The starting design is a 76-residue minibinder against a bacterial tetratricopeptide repeat-containing protein. Its first helix lies along the target and supplies most of the interface, with smaller contributions from helices 2 and 3.

Starting design: MEKEEFLRELYMDLRYAYKPLSVSEGVSLEAYKEYVEYVKEHLEEELYEKLKDKSSEEIFKEVKERMLEFVEELRK

Target: MAYVPGEQGAYIEKLMDRSNDEWDKNNFEKSILLLEEAWEEIPEDKNIYDESFLIVWGILEISIQIGDYDRLRHWVDRIFTADPERGDFGEREMWAGRVAYELGEFSKAKKYIEIAVTKSRGKCFSSKDDGKYLKFYKEN

Structure prediction before any mutation:
């Protein structure tokens, strides 16, 4: 369980903070580009650093927001490999399910959403914006 | 651990703890942001003194637990 140390880690954090600032201004493409730059700054093996999970999460979240399906296809599998030592209450399957739904891969979406609901003990997808995923799951 | 380094890790831990809590406990982005500001205004010195000699795992567990307690008291 480790963040990137020293000045390199501080620089990654600054990029992530700038990404949040751009998100708050609705500058979604610039927000993603800053996260991708932060990803590039993580030393190899990137997966062992806690920032890797945070960055993948942010990229998927913003990519769904703006309908960037190419980024979704490119990034989604990394939600399963980034920072494997951290606890898991279904958030990895939640993202995989969300992305599969948005890409029209409905059999895959149903499988992942079921796992996410089970692991989270029914608590995932509880926000207002997540109602479509639960409705899809319950109807299929 | 130096205070500046501790505070950097503290804010990364807050950011990281929000992710699983948003899934497992339904913690909202607004509540998370409110807790971050509360930490900045009121808790930095207390957390530093309590946690500066703890392991990263112990610190993360404490941060996550405190965030959930704060959010539950807000009652949204």
């Amino acid at each position: 369980m480790a963040y990137v140390p020293g000045e390199q880690g501080a620089y990654i954090e600054k990029l992530m903070d700038r990404s949040n600032d751009e998100w708050d201004k609705n500058n979604f493409e610039k927000s993603i580009l800053l996260l991708e730059e932060a990803w590039e700054e993580i030393p190899e093996d990137k997966n062992i650093y806690d920032e890797s999970f945070l960055i993948v999460w942010g990229i998927l979240e913003i990519s769904i927001q703006i309908g960037d399906y190419d980024r979704l296809r490119h990034w989604v599998d990394r939600i399963f490999t980034a920072d494997p030592e951290r606890g898991d209450f279904g958030e990895r399957e939640m993202w995989a399910g969300r992305v599969a739904y948005e890409l029209g891969e409905f059999s895959k979406a149903k499988k992942y959403i079921e796992i996410a609901v089970t692991k989270s003990r029914g608590k995932c997808f509880s926000s207002k914006d997540d109602g479509k995923y639960l409705k899809f799951y319950k109807e299929n | 651990m130096e205070k500046e380094e501790f505070l950097r890790e503290l804010y990364m831990d807050l950011r990281y703890a929000y992710k699983p809590l948003s899934v497992s406990e339904g913690v909202s982005l607004e509540a998370y942001k409110e807790y971050v500001e509360y930490v900045k205004e009121h808790l930095e010195e207390e957390l530093y003194e309590k946690l500066k000699d703890k392991s990263s795992e112990e610190i993360f567990k404490e941060v996550k637990e405190r965030m959930l307690e704060f959010v539950e008291e807000l009652r949204k």

All structures and binding changes described here are computed predictions, not laboratory measurements.

On helix 1, Met12 and Asp13 meet the target's N-terminal loop at Tyr3. The binder's Tyr16 and Lys19 cover a hydrophobic patch formed by target Phe53, Leu54 and Trp57, while its Val23 and Ser24 reach target Met94 and Phe89, respectively. Salt bridges join binder Arg15, Glu25 and Lys33 to target Asp17, Lys123 and Asp24. This design serves as the current lead until another improves on it.

The first design puts alanine in place of Lys19, which rests on target Leu54 and Trp57. Computed binding goes down. No reliable pose emerges, but a methyl group probably covers too little of this patch.

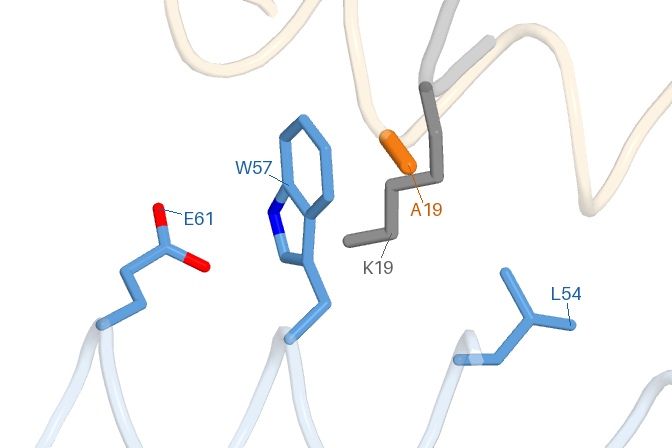
Alanine in place of Lys19 near target Leu54, Trp57 and Glu61, with the old side chain gray, the new one orange and target residues blue. Only one of the repeated predictions is pictured each time, with dashes for its possible hydrogen bonds; a bond that most other predictions lack is treated as absent in the text.

Next, alanine in place of Lys19 is paired with glutamine in place of Glu9, which grazes target Tyr3. Computed binding holds about level, and the lead stays. Gln9 lies against target Tyr3, Ala19 keeps target Trp57, and binder Arg8 hydrogen-bonds to the target's Val4 backbone. The glutamine apparently offsets the alanine's cost.

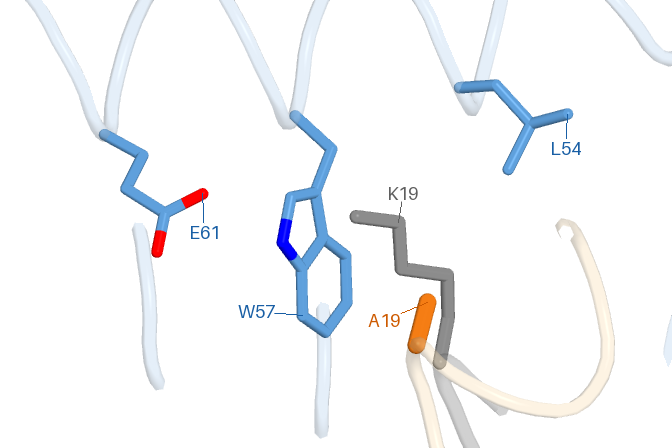
Alanine in place of Lys19 beside target Leu54, Trp57 and Glu61.

Aspartate in place of Glu9 shortens that same side chain near target Tyr3. Computed binding goes up, making this the current lead. Asp9 settles against the ring, while binder Arg15 and Leu29 gain contacts with target Met16 and Trp23. Since the charge is unchanged, a better fit is the likely reason.

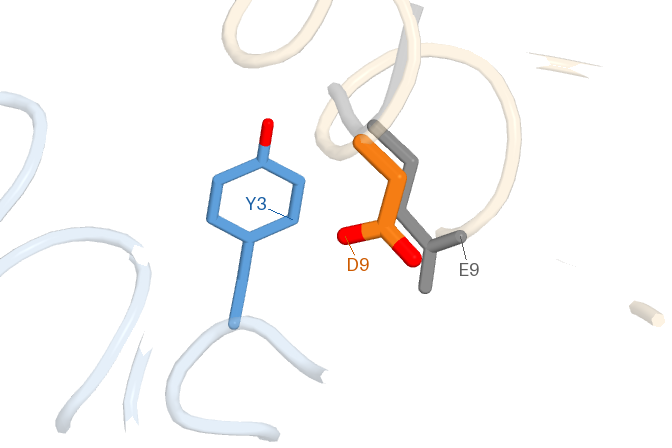
Aspartate in place of Glu9 beside target Tyr3.

With Asp9 carried forward, arginine goes in place of Met12, which nestles among target Tyr3, Glu13, Met16 and Glu51. Computed binding goes down sharply, leaving the pose uncertain. Despite the nearby acids, this site seems to prefer a nonpolar chain.

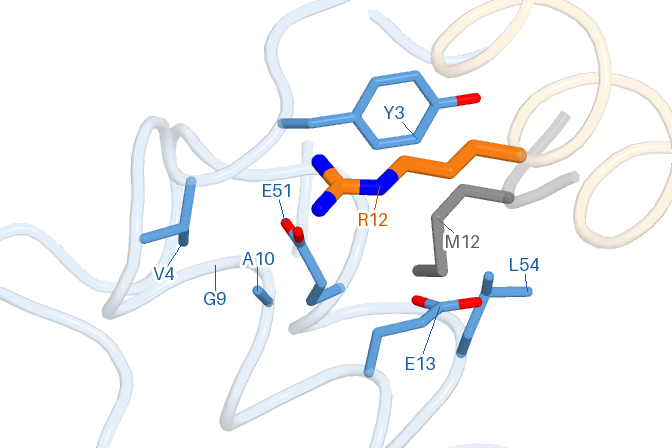
Arginine in place of Met12 near target Tyr3, Glu13 and Glu51.

Another design has tryptophan in place of Lys19 and asparagine in place of Lys33. In the lead, Lys19 touches target Leu54 and Trp57 and pairs with Glu61, while Lys33 pairs with target Asp24. Computed binding goes far down, with no dependable pose. Lost salt bridges or the bulky ring could be responsible.

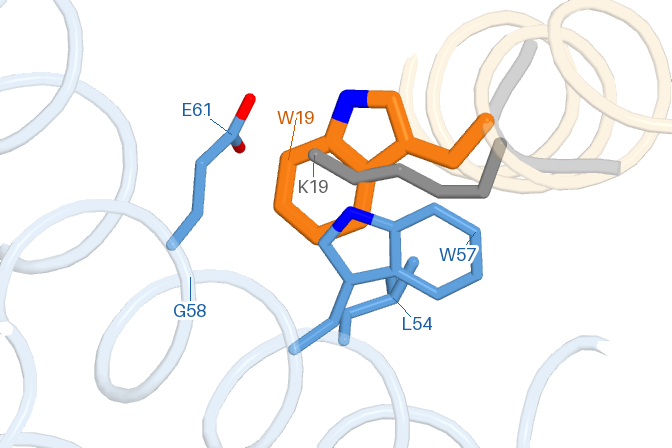
Tryptophan in place of Lys19 near target Leu54, Trp57 and Glu61.

Threonine in place of Tyr16 comes with tryptophan in place of Leu29, a helix 2 residue touching target Trp23. Tyr16 sits among target Asp50, Phe53, Leu54 and Arg86 and hydrogen-bonds to Asp83. Computed binding is essentially unchanged, so neither is kept. Thr16 turns to target Met1 and Tyr3, and Trp29 meets target Asn20 and Trp23 and hydrogen-bonds to Asp24. These gains may balance the lost tyrosine contacts.

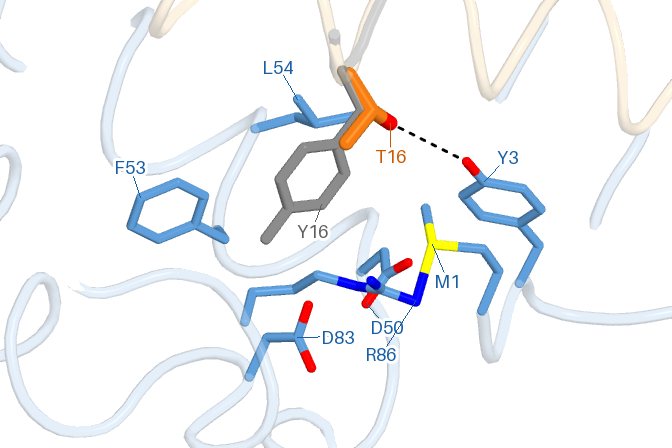
Threonine in place of Tyr16 among target Tyr3, Phe53, Asp83 and Arg86.

Asparagine in place of Arg15 is combined with methionine in place of Ser56. Arg15 contacts target Met16, Leu54 and Asp17, and Ser56, on helix 3, brushes target Met1. Computed binding goes down steeply, and the binder cannot be placed reliably. Losing the Asp17 salt bridge may contribute, though neither replacement is isolated.

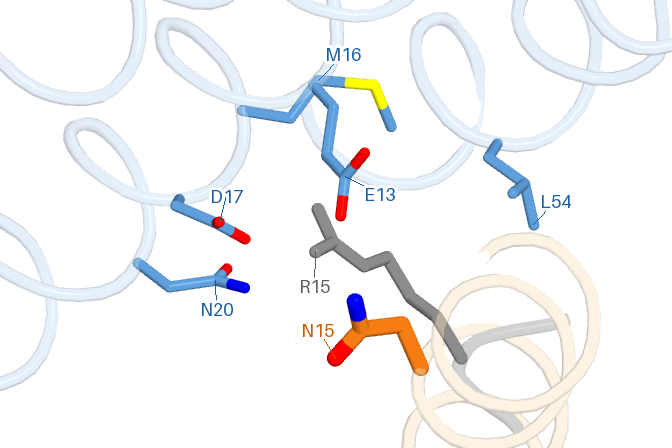
Asparagine in place of Arg15 near target Met16, Asp17 and Leu54.

Arginine in place of Tyr16 changes the residue spanning target Phe53, Leu54 and Asp83. Computed binding goes down a long way. Of the tyrosine's partners, only target Arg86 remains, bringing two positive charges together. Repulsion and uncompensated loss of the ring's contacts probably both matter.

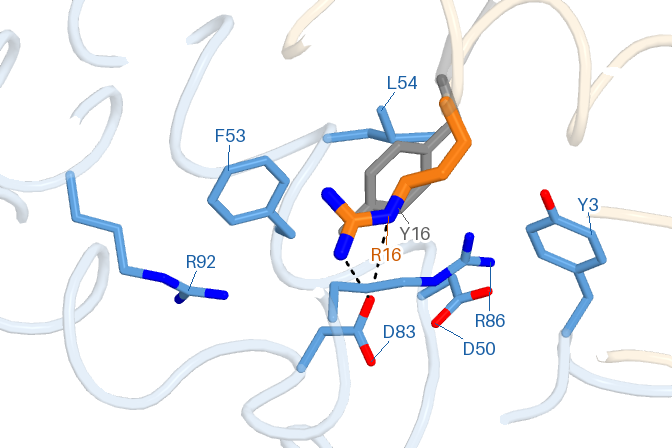
Arginine in place of Tyr16 among target Phe53, Asp83 and Arg86.

Phenylalanine in place of Asp13, which hydrogen-bonds to target Tyr3, accompanies asparagine in place of Arg15, the partner of target Asp17. The pair sends computed binding far down. There is no trustworthy pose to explain this, although both replacements remove charged groups that made polar contacts.

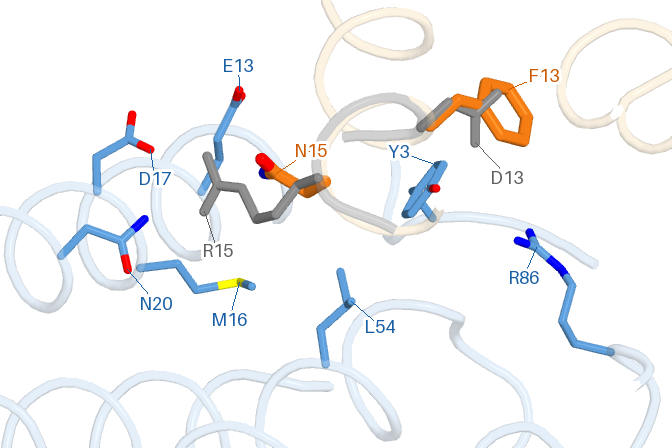
Phenylalanine in place of Asp13 and asparagine in place of Arg15, overlaid on the earlier pose near target Tyr3, Asp17 and Arg86.

Glutamate in place of Asp13, beside target Tyr3, is tried with isoleucine in place of Pro20, which hardly reaches target Trp57 and Glu91. Computed binding goes up greatly, and both join the current lead. Binder Glu13 keeps a hydrogen bond to target Tyr3 and forms a salt bridge with Arg86, despite nearing the like-charged Asp50. Ile20 leans on target Phe89 and Glu91. Longer reach, added hydrophobic contact and a helix freed of proline could all help.

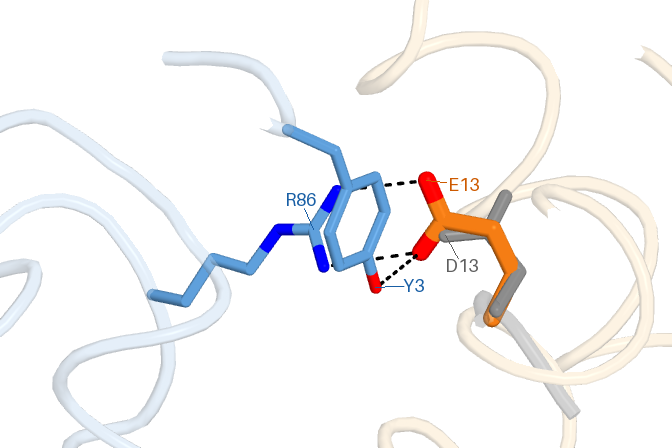
Glutamate in place of Asp13 beside target Tyr3 and Arg86.

The following design has lysine in place of Asp9, serine in place of Ile20 and tyrosine in place of Phe60. Here Asp9 skims target Tyr3, Ile20 meets target Phe89 and Glu91, and Phe60, on helix 3, touches target Arg86. Computed binding goes down heavily. Lys9 contacts target Tyr3, but Ser20 has no stable partner and Tyr60 only grazes target Arg86. Lost packing and the reversed charge are both plausible causes.

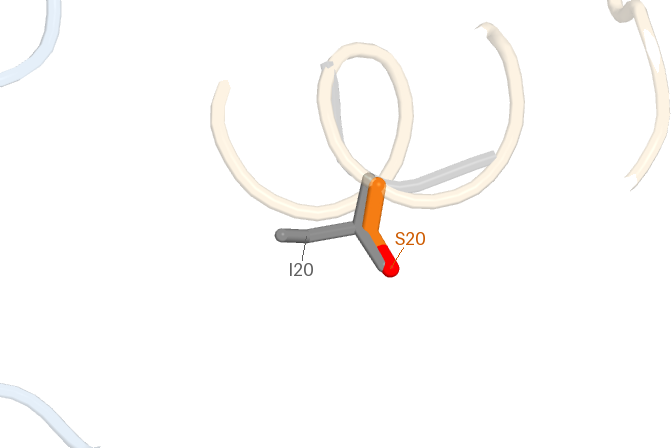
Serine in place of Ile20, with the old binder overlaid on the new pose.

Isoleucine in place of Met12, which touches target Tyr3, Glu13 and Met16, comes with methionine in place of Ile20, next to target Phe89. Computed binding goes far down. Ile12 trades target Glu13 and Met16 for Glu51 and Leu54 and loses the backbone hydrogen bond to Tyr3. Met20 leaves target Phe89 for Phe53 and Trp57. Both remain hydrophobic, suggesting that shape matters too.

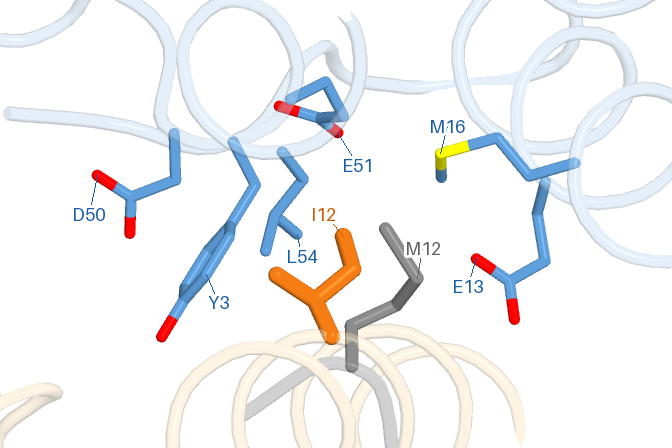
Isoleucine in place of Met12 among target Tyr3, Met16, Glu51 and Leu54.

Arginines go in place of Met12, beside target Tyr3, Glu13 and Met16, and Lys19, on target Leu54 and Trp57. Down goes computed binding, by a wide margin. Arg12 retains only target Tyr3, whereas Arg19 keeps both neighbours and adds a hydrogen bond. Given its earlier result alone, Arg12 is the likelier cause.

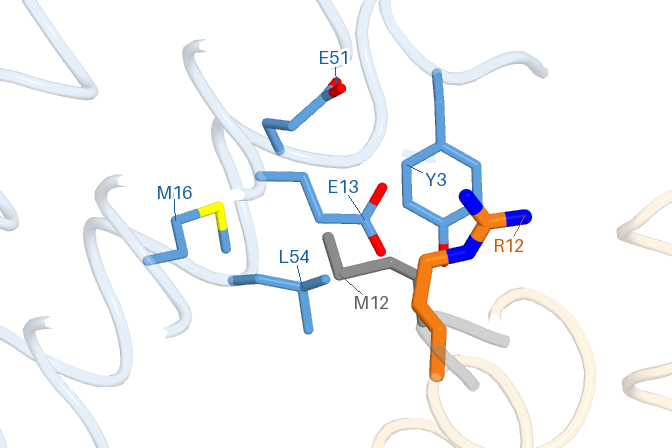
Arginine in place of Met12 among target Tyr3, Glu13 and Met16.

Next come lysine in place of Arg15, isoleucine in place of Lys19 and glutamine in place of Phe60. The old residues engage target Asp17, the Leu54 and Trp57 patch, and Arg86, respectively. Computed binding goes up, and all three enter the current lead. Ile19 lies on target Phe53 and Trp57, Gln60 keeps target Arg86, and Lys15 makes little contact. Binder Phe6 and Asp9 also gain target Met1. Isoleucine plausibly suits the aromatic surface, but its share cannot be separated.

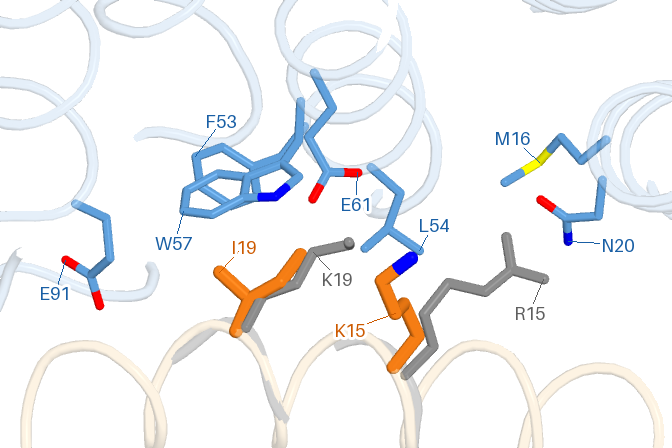
Isoleucine in place of Lys19 and lysine in place of Arg15 near target Phe53, Leu54, Trp57 and Glu61.

Glutamine goes in place of Arg8, which rests on target Ala10 and Glu13 and hydrogen-bonds to the Gly6 backbone. Computed binding goes down sharply, without a clear pose. Arginine's length and positive charge probably suit this spot beside an acid.

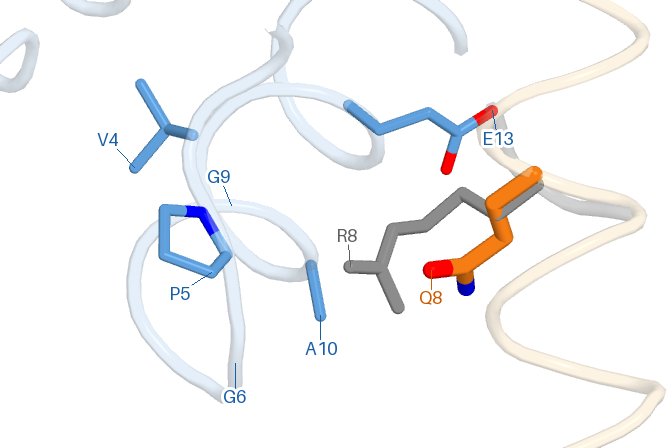
Glutamine in place of Arg8, overlaid on the earlier pose near target Gly6, Ala10 and Glu13.

Lysine in place of Asp9, which touches target Met1 and Tyr3, is now tried alone. It takes computed binding far down. Lys9 keeps only Tyr3, binder Phe6 loses target Met1, and binder Glu5 and Arg8 lose their hydrogen bonds to target Gly6. A long, positive chain seems to unsettle the fit along this loop.

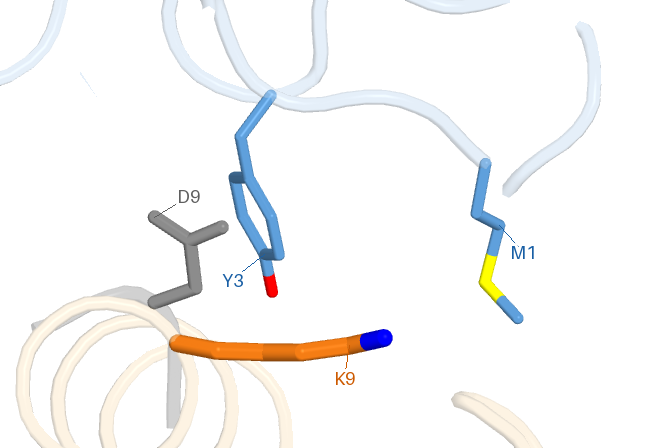
Lysine in place of Asp9 beside target Met1 and Tyr3.

Another design combines tryptophan in place of Leu10, phenylalanine in place of Glu13 and glutamine in place of Ser22. Leu10 brushes target Met1, Ser22 skims target Lys123 and Ser126, and binder Glu13 bonds to target Tyr3 and Arg86. Computed binding goes down steeply, and placement is uncertain. Phenylalanine cannot reproduce the carboxylate's bonds, though added bulk elsewhere may also hurt.

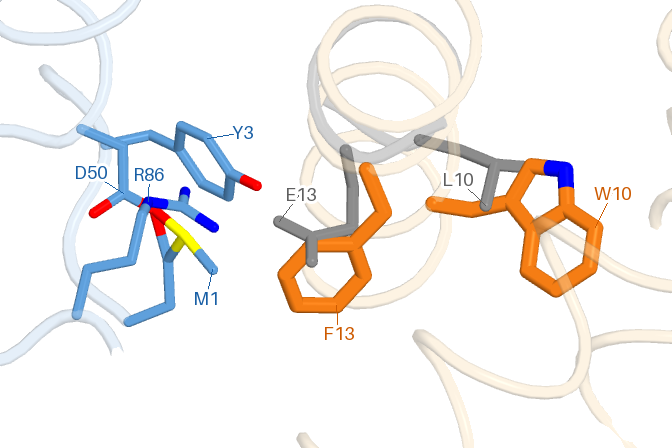
Phenylalanine in place of Glu13 and tryptophan in place of Leu10 near target Met1, Tyr3 and Arg86.

Glutamate in place of Asp9 comes with aspartates in place of Glu13 and Glu25. The first two old residues touch target Met1 and Tyr3, and the third pairs with target Lys123. Although every charge is preserved, computed binding goes far down. Glu9 and Asp13 lose target Met1, and Asp25 loses its salt bridge, suggesting that side-chain length matters.

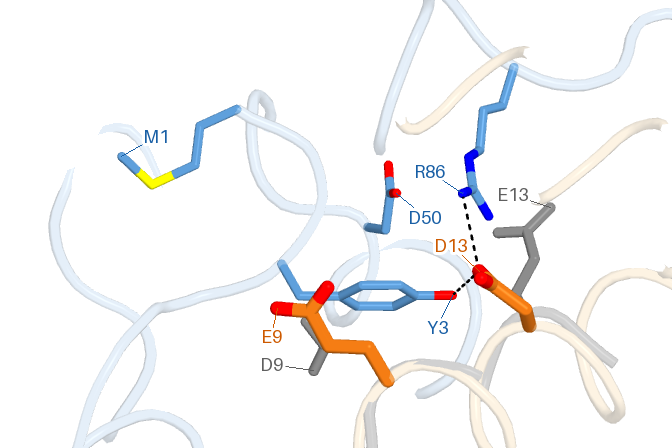
Aspartate in place of Glu13 and glutamate in place of Asp9 near target Met1, Tyr3 and Arg86.

Glutamine in place of Glu13 joins leucine in place of Ile19 and tyrosine in place of Ile20. The glutamate links target Met1, Tyr3 and Arg86, while the isoleucines cover target Phe53, Trp57, Gly87 and Phe89. Computed binding goes down greatly. Gln13 hydrogen-bonds to target Asp50 and Arg86 but leaves Met1 and Tyr3. Leu19 and Tyr20 keep their aromatic partners, so the loosened loop is a likely, though unproven, cause.

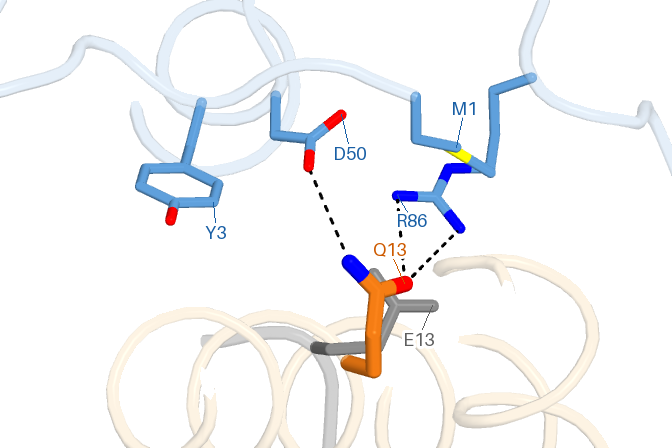
Glutamine in place of Glu13 near target Met1, Tyr3, Asp50 and Arg86.

The best design overall carries Asp9, Glu13, Lys15, Ile19, Ile20 and Gln60. Its computed binding is far above that of the start, and its interface is predicted with confidence.

Final design: MEKEEFLRDLYMELKYAYIILSVSEGVSLEAYKEYVEYVKEHLEEELYEKLKDKSSEEIQKEVKERMLEFVEELRK

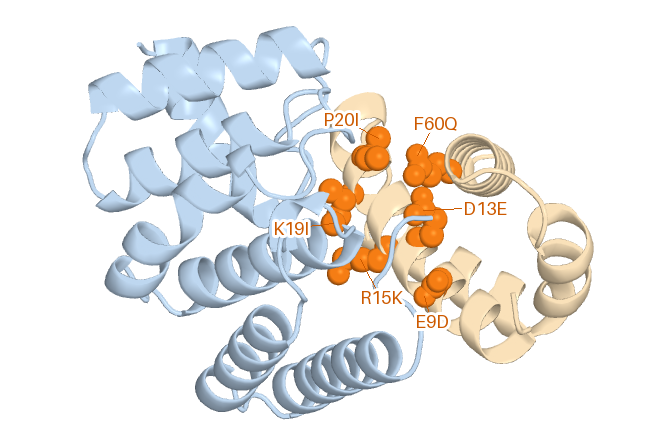
The final complex, with the target pale blue, the binder pale orange and side chains that differ from the start as orange spheres.

The predictions favor a helix that holds the target's N-terminal loop while covering its aromatic surface. At the loop end, the binder does best with a long, positive Arg8, a short, acidic Asp9, a flexible, nonpolar Met12 and a Glu13 that spans target Met1, Tyr3 and Arg86. Further along, binder Tyr16 supplies a ring and a hydrogen bond to target Asp83. Branched hydrophobic residues at binder positions 19, 20 and 23 cover target Phe53, Trp57, Phe89 and Met94, and binder Glu25 reaches target Lys123. Several of these preferences rest on combined replacements, and Val23 on its contacts alone.

The predictions argue against positive charge at binder positions 9, 12 and 16, glutamine at 8 and alanine alone at 19. They also advise caution with seemingly conservative swaps that change a contact residue's length or branching.